Mutating a nanobody against the phosphocarrier protein HPr

The target is bacterial HPr: MIRKKFVINAKYGVHLRPAVRIYEAIKDSRSKVEIKKDDNVVDARSTLGIITLNILPGDTIEIIVNGPDEQEVIERLTNLIEYQRLGEEDDN

The starting nanobody, numbered sequentially rather than by an antibody scheme: QVQLVESGGGLVQAGGSLRLSCAASGSSISTYAIGWYRQAPGKQRELVAVINSNGGTNYADSVEGRSTISSDNAKNTVYLQLSSLKPEDTAVYYCNAVPQFPPRGEPIEDYWGQGTQVTVSS

Structure prediction before any mutation:
């Protein structure tokens, strides 16, 4: 099981487009993936659930990955969240 | 606990329009985010439209400009208006409700309807 915290740097936080990108990054994984903000935890395979966390720029989230490919999943999510800013440049 | 029933699906010609309804019972929709998903044969289910409890909306690129999600709190119902329909819009459409402000420390549970079939012929 891997737990990693992220500070969200996308300009508009995690709305529908970033939420879909998170889902697509993990949809074929064999690991359970959860996203936690404050005391609320959602399944990362629930795109609507991710949106309900109301993740804003500057928020800290924790991603919890548990399964056989957990290392690959956390690396993919790290690239998406920290380096690609949830794909924000493609939204322009 | 909320129960969801979708309606308004059917067979429609390309270029036509449909209004899908998601009727809720057991709880008020005012405390949920409501989403419309669709699942085409052999495809994964995808989120197409969202209305938050405060009325804010979001749309997937595939339906933006051709769809409108709205709510009627008095009827406890959420609507998805689809227009300029294309054969690729053919799918089972599902309504999904997620609590917007759940109690702290509890896993968020969501609720699903049974779906309504939309078939768009050329």
């Amino acid at each position: 099981m891997i737990r990693k915290k992220f500070v969200i740097n996308a300009k508009y936080g995690v709305h529908l487009r970033p939420a879909v990108r998170i889902y697509e990054a993990i949809k074929d994984s064999r690991s359970k993936v959860e996203i936690k903000k404050d005391d609320n935890v959602v399944d990362a395979r629930s795109t609507l659930g991710i949106i309900t966390l109301n993740i804003l720029p500057g928020d800290t989230i924790e991603i919890i990955v548990n399964g056989p490919d957990e290392q690959e999943v956390i690396e993919r999510l790290t690239n998406l969240i920290e380096y690609q800013r949830l794909g924000e440049e493609d939204d322009n | 606990q909320v129960q969801l029933v979708e309606s308004g699906g059917g067979l429609v010609q390309a270029g036509g329009s449909l209004r899908l309804s998601c009727a809720a019972s057991g709880s008020s929709i005012s405390t949920y985010a409501i989403g419309w998903y669709r699942q085409a044969p052999g495809k994964q289910r995808e989120l197409v439209a969202v209305i938050n409890s405060n009325g804010g909306t979001n749309y997937a690129d595939s339906v933006e400009g051709r769809s409108t999600i709205s709510s009627d709190n008095a009827k406890n119902t959420v609507y998805l208006q689809l227009s300029s329909l294309k054969p690729e819009d053919t799918a089972v459409y599902y309504c999904n409700a997620v609590p917007q402000f759940p109690p702290r420390g509890e896993p968020i549970e969501d609720y699903w309807g049974q779906g309504t079939q939309v078939t768009v012929s050329s």

However plausible, the structures and binding effects described here are computed, not measured.

Nanobody N58, in CDR2, rests against target L16, and V98, in CDR3, against target L48, G49 and T52. Is it true that N58S with V98S would leave binding unaffected?

Result: No, predicted binding drops sharply, and no reliable complex emerges. Serine probably offers too little surface at one or both sites. The starting sequence remains the working design.

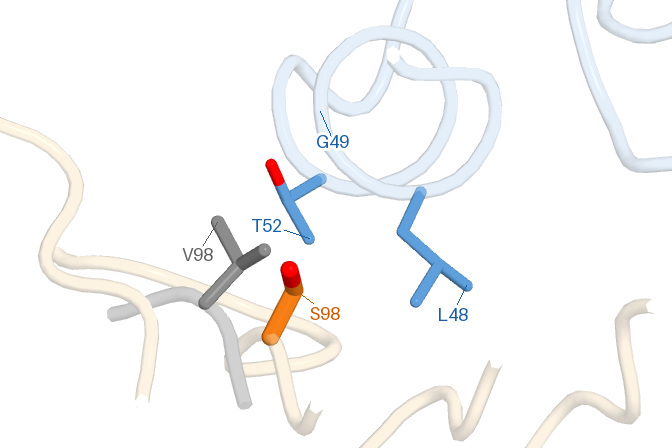
V98S beside target L48, G49 and T52, with the old side chain gray, the new one orange and target residues blue. Dashes in these pictures mark polar contacts in a single prediction; the text goes by what most predictions agree on, which may be fewer bonds.

Does N58Q, lengthening the side chain that meets target L16, make the association less stable?

Result: No, the modelled association becomes much more stable. Q58 keeps the contact and adds a hydrogen bond to the backbone of target L16, probably because the extra methylene brings its amide within reach. N58Q enters the working design.

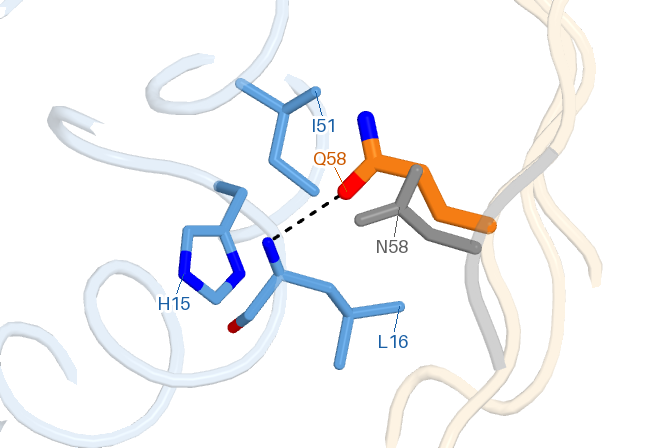
N58Q with target H15, L16 and I51.

Nanobody G35, in CDR1, only grazes target L48, while Q58 hydrogen-bonds to target L16. Does G35F with Q58L reduce binding?

Result: Yes, predicted binding falls steeply, with no dependable placement on HPr. Leucine cannot make the side-chain hydrogen bond, and phenylalanine may crowd target L48. Either could be responsible, and neither is kept.

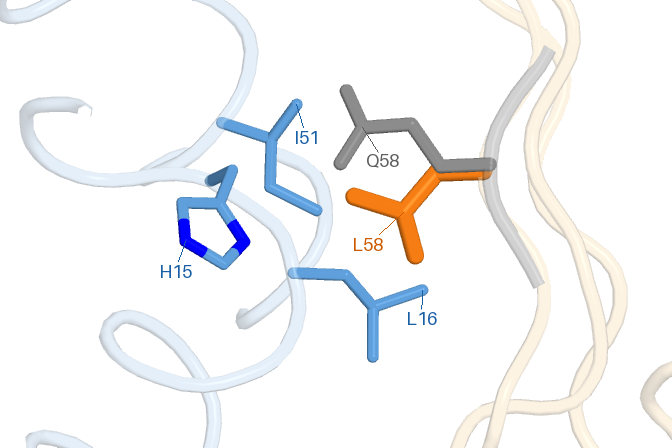
Q58L laid onto the earlier design's pose, with target H15, L16 and I51.

Nanobody I108, in CDR3, lies against target V42 and forms a backbone hydrogen bond with target V41. Does binding get worse or better with I108L?

Result: Worse, the prediction says. L108 still meets target V42, but the backbone bond disappears, as does the contact between nanobody V98 and target G49. Isoleucine's β-branching may favor the extended backbone that pairs with this target strand, so I108 stays.

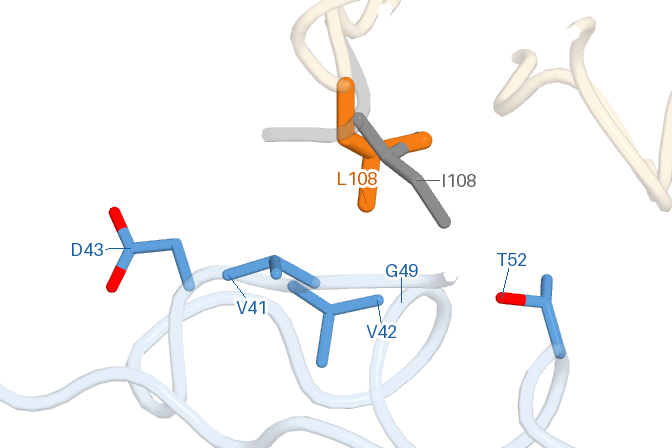
I108L with target V41, V42, D43, G49 and T52.

Nanobody A33, in CDR1, brushes target L48 and T52, and N96, in CDR3, sits against target L48. Would A33W with N96L leave binding unaffected?

Result: No, expected binding drops greatly, and the complex cannot be modelled with confidence. Added bulk or a lost amide near target L48 could explain it. Both mutations are discarded.

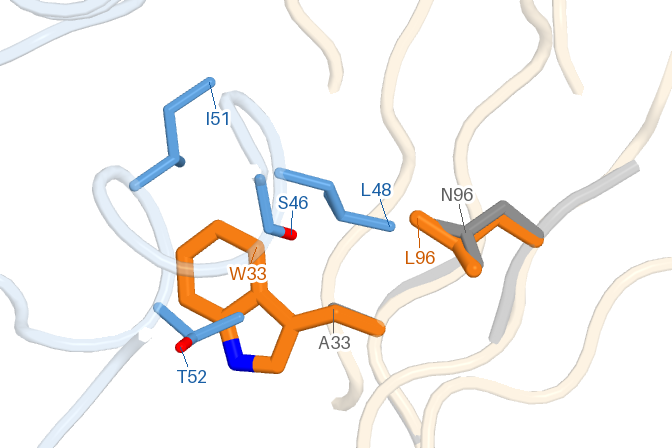
A33W and N96L laid onto the earlier design's pose, with target S46, L48, I51 and T52.

Does Q58G, removing the side chain that bonds to target L16, make the association less stable?

Result: Yes, the computed association is much less stable. G58 only skims target L16 and V20, and the nanobody shifts. Its L47 gains contacts with target V20 and Y23, but its Y37 lets go of target L48 and its Q44 of target K27. Glutamine appears to help anchor the whole orientation, and it stays.

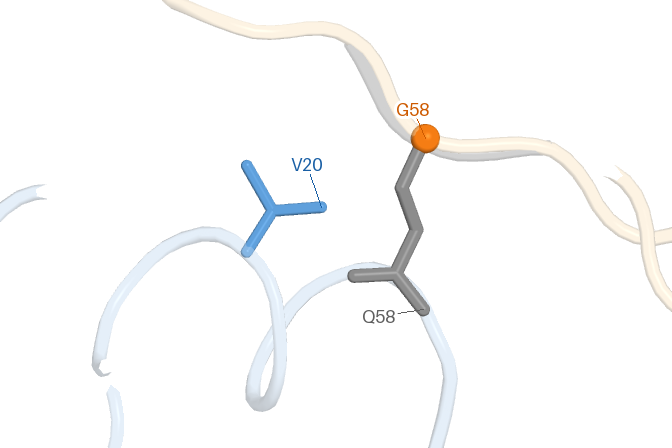
Q58G near target V20, with the old binder laid onto the new pose.

Does N96L alone, replacing the amide beside target L48 with a hydrophobic group, reduce binding?

Result: Yes, predicted binding is far weaker, and no trustworthy complex forms. N96L is therefore damaging without A33W, whose own effect remains unknown. Despite the greasy neighbor, this site may need asparagine's shape or polarity. N96 is retained.

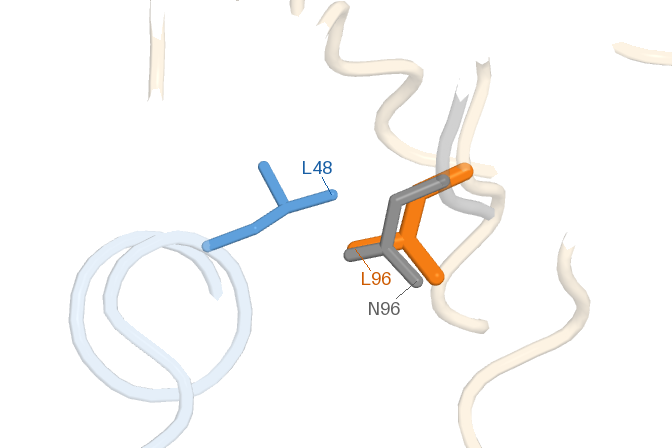
N96L beside target L48.

With N96Y, an aromatic ring replaces that same asparagine against target L48. Does binding get worse or better?

Result: Much worse, according to the prediction. The nanobody settles differently, with Y96 against target L16 and R17, and Q58 now bonding to the backbone of target I51. Nanobody Y37 loses target L48, and Q44 loses target K27. The ring probably does not fit the original arrangement, and the mutation is dropped.

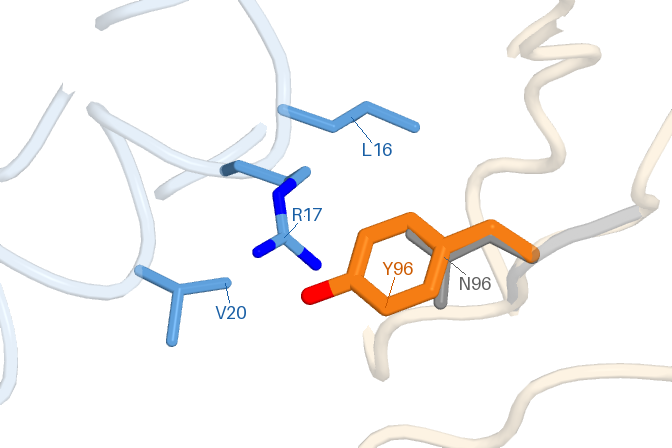
N96Y with target L16, R17 and V20, the old binder laid onto the new pose.

Is it true that G35N, adding a small polar side chain where glycine just reaches target L48, would leave binding unaffected?

Result: No, predicted binding drops heavily, leaving no convincing bound arrangement. Even a modest side chain may take space that target L48 needs. G35 stays.

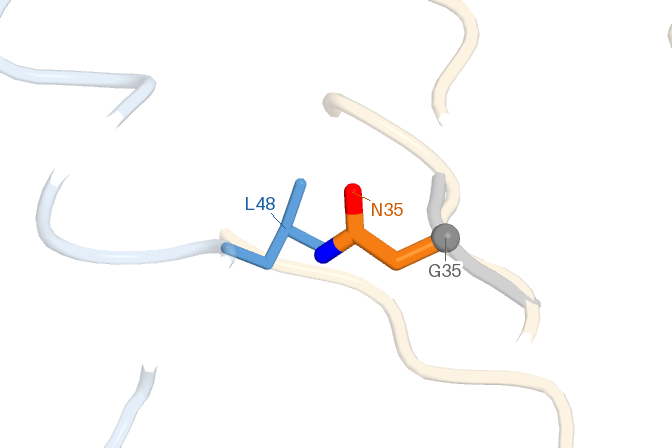
G35N laid onto the earlier design's pose, beside target L48.

In the nanobody's CDR3, P102 lightly touches target N40, and E106 target V41. Does P102S with E106L make the association less stable?

Result: No, the modelled association becomes more stable. Both new residues still make only glancing contact, but nanobody P107 now rests on target V41, while R104 stops leaning on target D39. The loop may settle better without the proline, or without a negative charge near an acidic stretch of HPr, though neither mutation can be credited alone. Both join the working design.

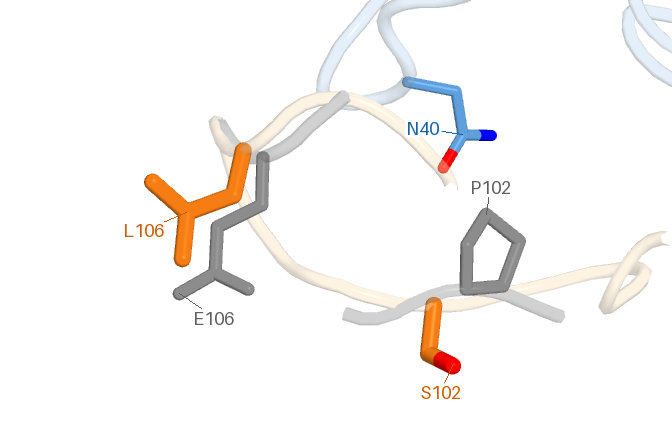
P102S and E106L, with target N40.

Does V98L, enlarging the nanobody side chain against target L48, G49 and T52, reduce binding?

Result: No, predicted binding holds about level. Leucine meets the same target residues, suggesting that this patch has room for another methylene but gains little from it. The working design keeps V98.

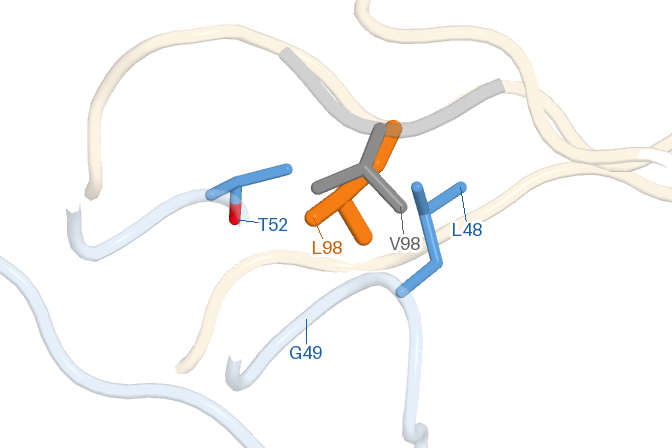
V98L with target L48, G49 and T52.

G35Y puts a large ring where the nanobody's glycine skims target L48. Does binding get worse or better?

Result: Most likely far worse, as no credible complex is predicted. Together with G35N, this suggests that the position has little room for a side chain. Glycine is kept.

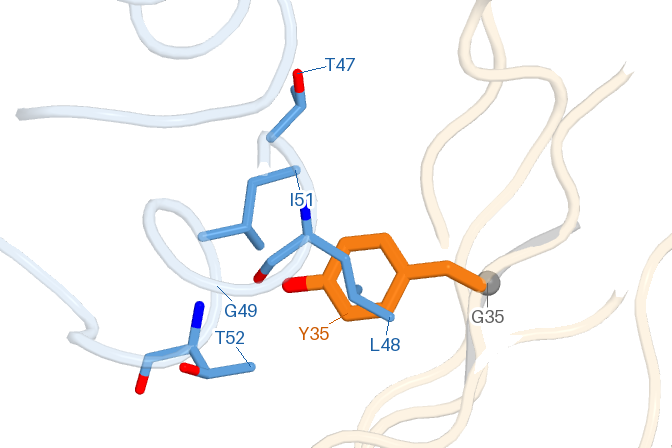
G35Y laid onto the earlier design's pose, with target T47, L48, G49, I51 and T52.

Would N96Q, which keeps the amide next to target L48 but lengthens its stem, leave binding unaffected?

Result: No, computed binding drops sharply. Q96 still meets target L48 and adds a hydrogen bond to target S46. Nanobody R104 returns to target D39, while P107 leaves target V41. These contacts hardly explain so large a loss, though the longer side chain may disturb CDR3. The mutation is not kept.

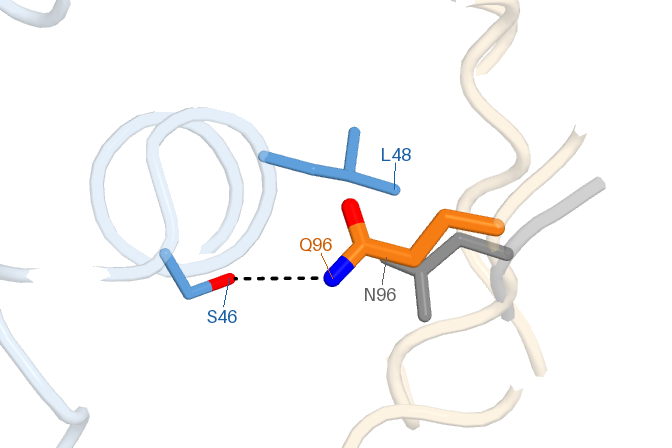
N96Q with target S46 and L48.

Nanobody Q58 bonds to the backbone of target L16, whereas R104 now has no lasting contact with HPr. Does Q58D with R104Y make the association less stable?

Result: Yes, the predicted association is far less stable. D58 preserves the contact and hydrogen bond with target L16, Y104 finds no consistent partner, and nanobody P107 loses target V41. The contacts leave the size of the drop unexplained. Burying an aspartate could be costly, as could losing a positive charge near target D39. Neither mutation is carried forward.

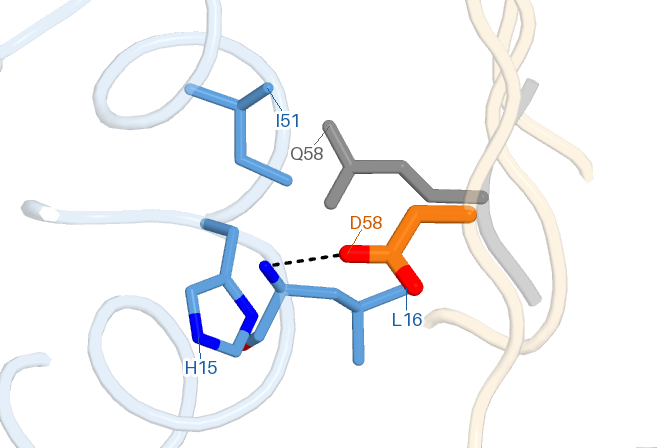
Q58D with target H15, L16 and I51.

Does N96G, removing the nanobody side chain that lies against target L48, reduce binding?

Result: Yes, it greatly reduces predicted binding. G96 hardly reaches target L48, and a new hydrogen bond from nanobody D110 to target S46 does not compensate. Since larger replacements also fare badly, asparagine seems to fit this space closely, and it stays.

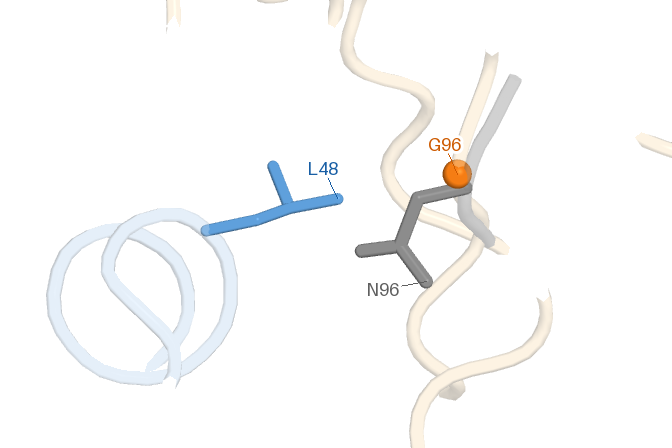
N96G beside target L48.

Nanobody P107, in CDR3, rests on target V41. Does binding get worse or better with P107L?

Result: Better, by prediction. L107 spreads across target E34, V41, V42 and D43. Leucine reaches farther than proline and probably covers both the valines and the nonpolar stems of the acidic residues on these strands. P107L enters the working design.

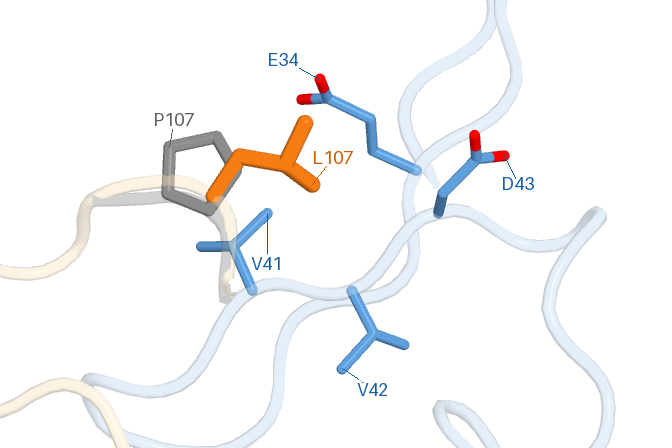
P107L with target E34, V41, V42 and D43.

The best design overall carries N58Q, P102S, E106L and P107L, and is predicted to bind far better than the start, with a confidently modelled interface: QVQLVESGGGLVQAGGSLRLSCAASGSSISTYAIGWYRQAPGKQRELVAVINSNGGTQYADSVEGRSTISSDNAKNTVYLQLSSLKPEDTAVYYCNAVPQFSPRGLLIEDYWGQGTQVTVSS

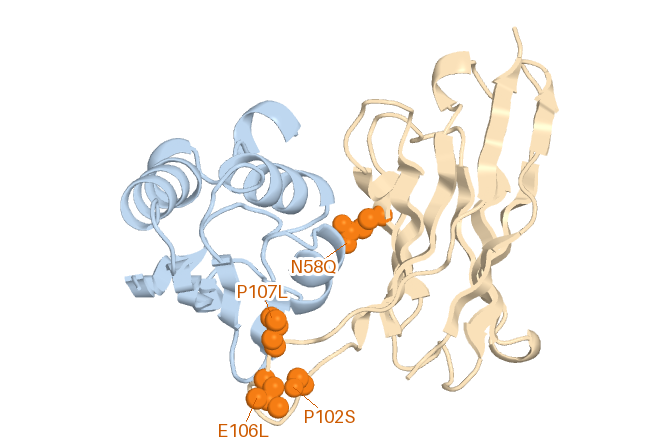
The final complex, with HPr pale blue, the nanobody pale orange and side chains that differ from the start as orange spheres.

The predictions favor a snug pocket for target L48, formed by nanobody Y37, V50, N96 and V98, with Y37 also bonding to its backbone. They favor glycine at 35, asparagine at 96, and valine or leucine at 98. They disfavor adding a side chain at 35, and lengthening, enlarging or removing the one at 96.

At target L16, the favored partner is glutamine at nanobody position 58, which supplies both contact and a hydrogen bond. Asparagine and glycine do much worse, while serine, leucine and aspartate appear only in unfavorable pairs. Nearby, nanobody L47 covers target L16 and T47, and D61 forms a salt bridge with target R17; elsewhere, Q44 bonds to target K27. These three nanobody positions are never varied.

Along target D39 to D43, the predictions favor a CDR3 that makes backbone hydrogen bonds through S102, G105 and I108, with S102 and L106 supported only as a pair. Leucine is preferred at 107, where it covers the strand surface, but is best avoided at 108, where isoleucine preserves the backbone pairing.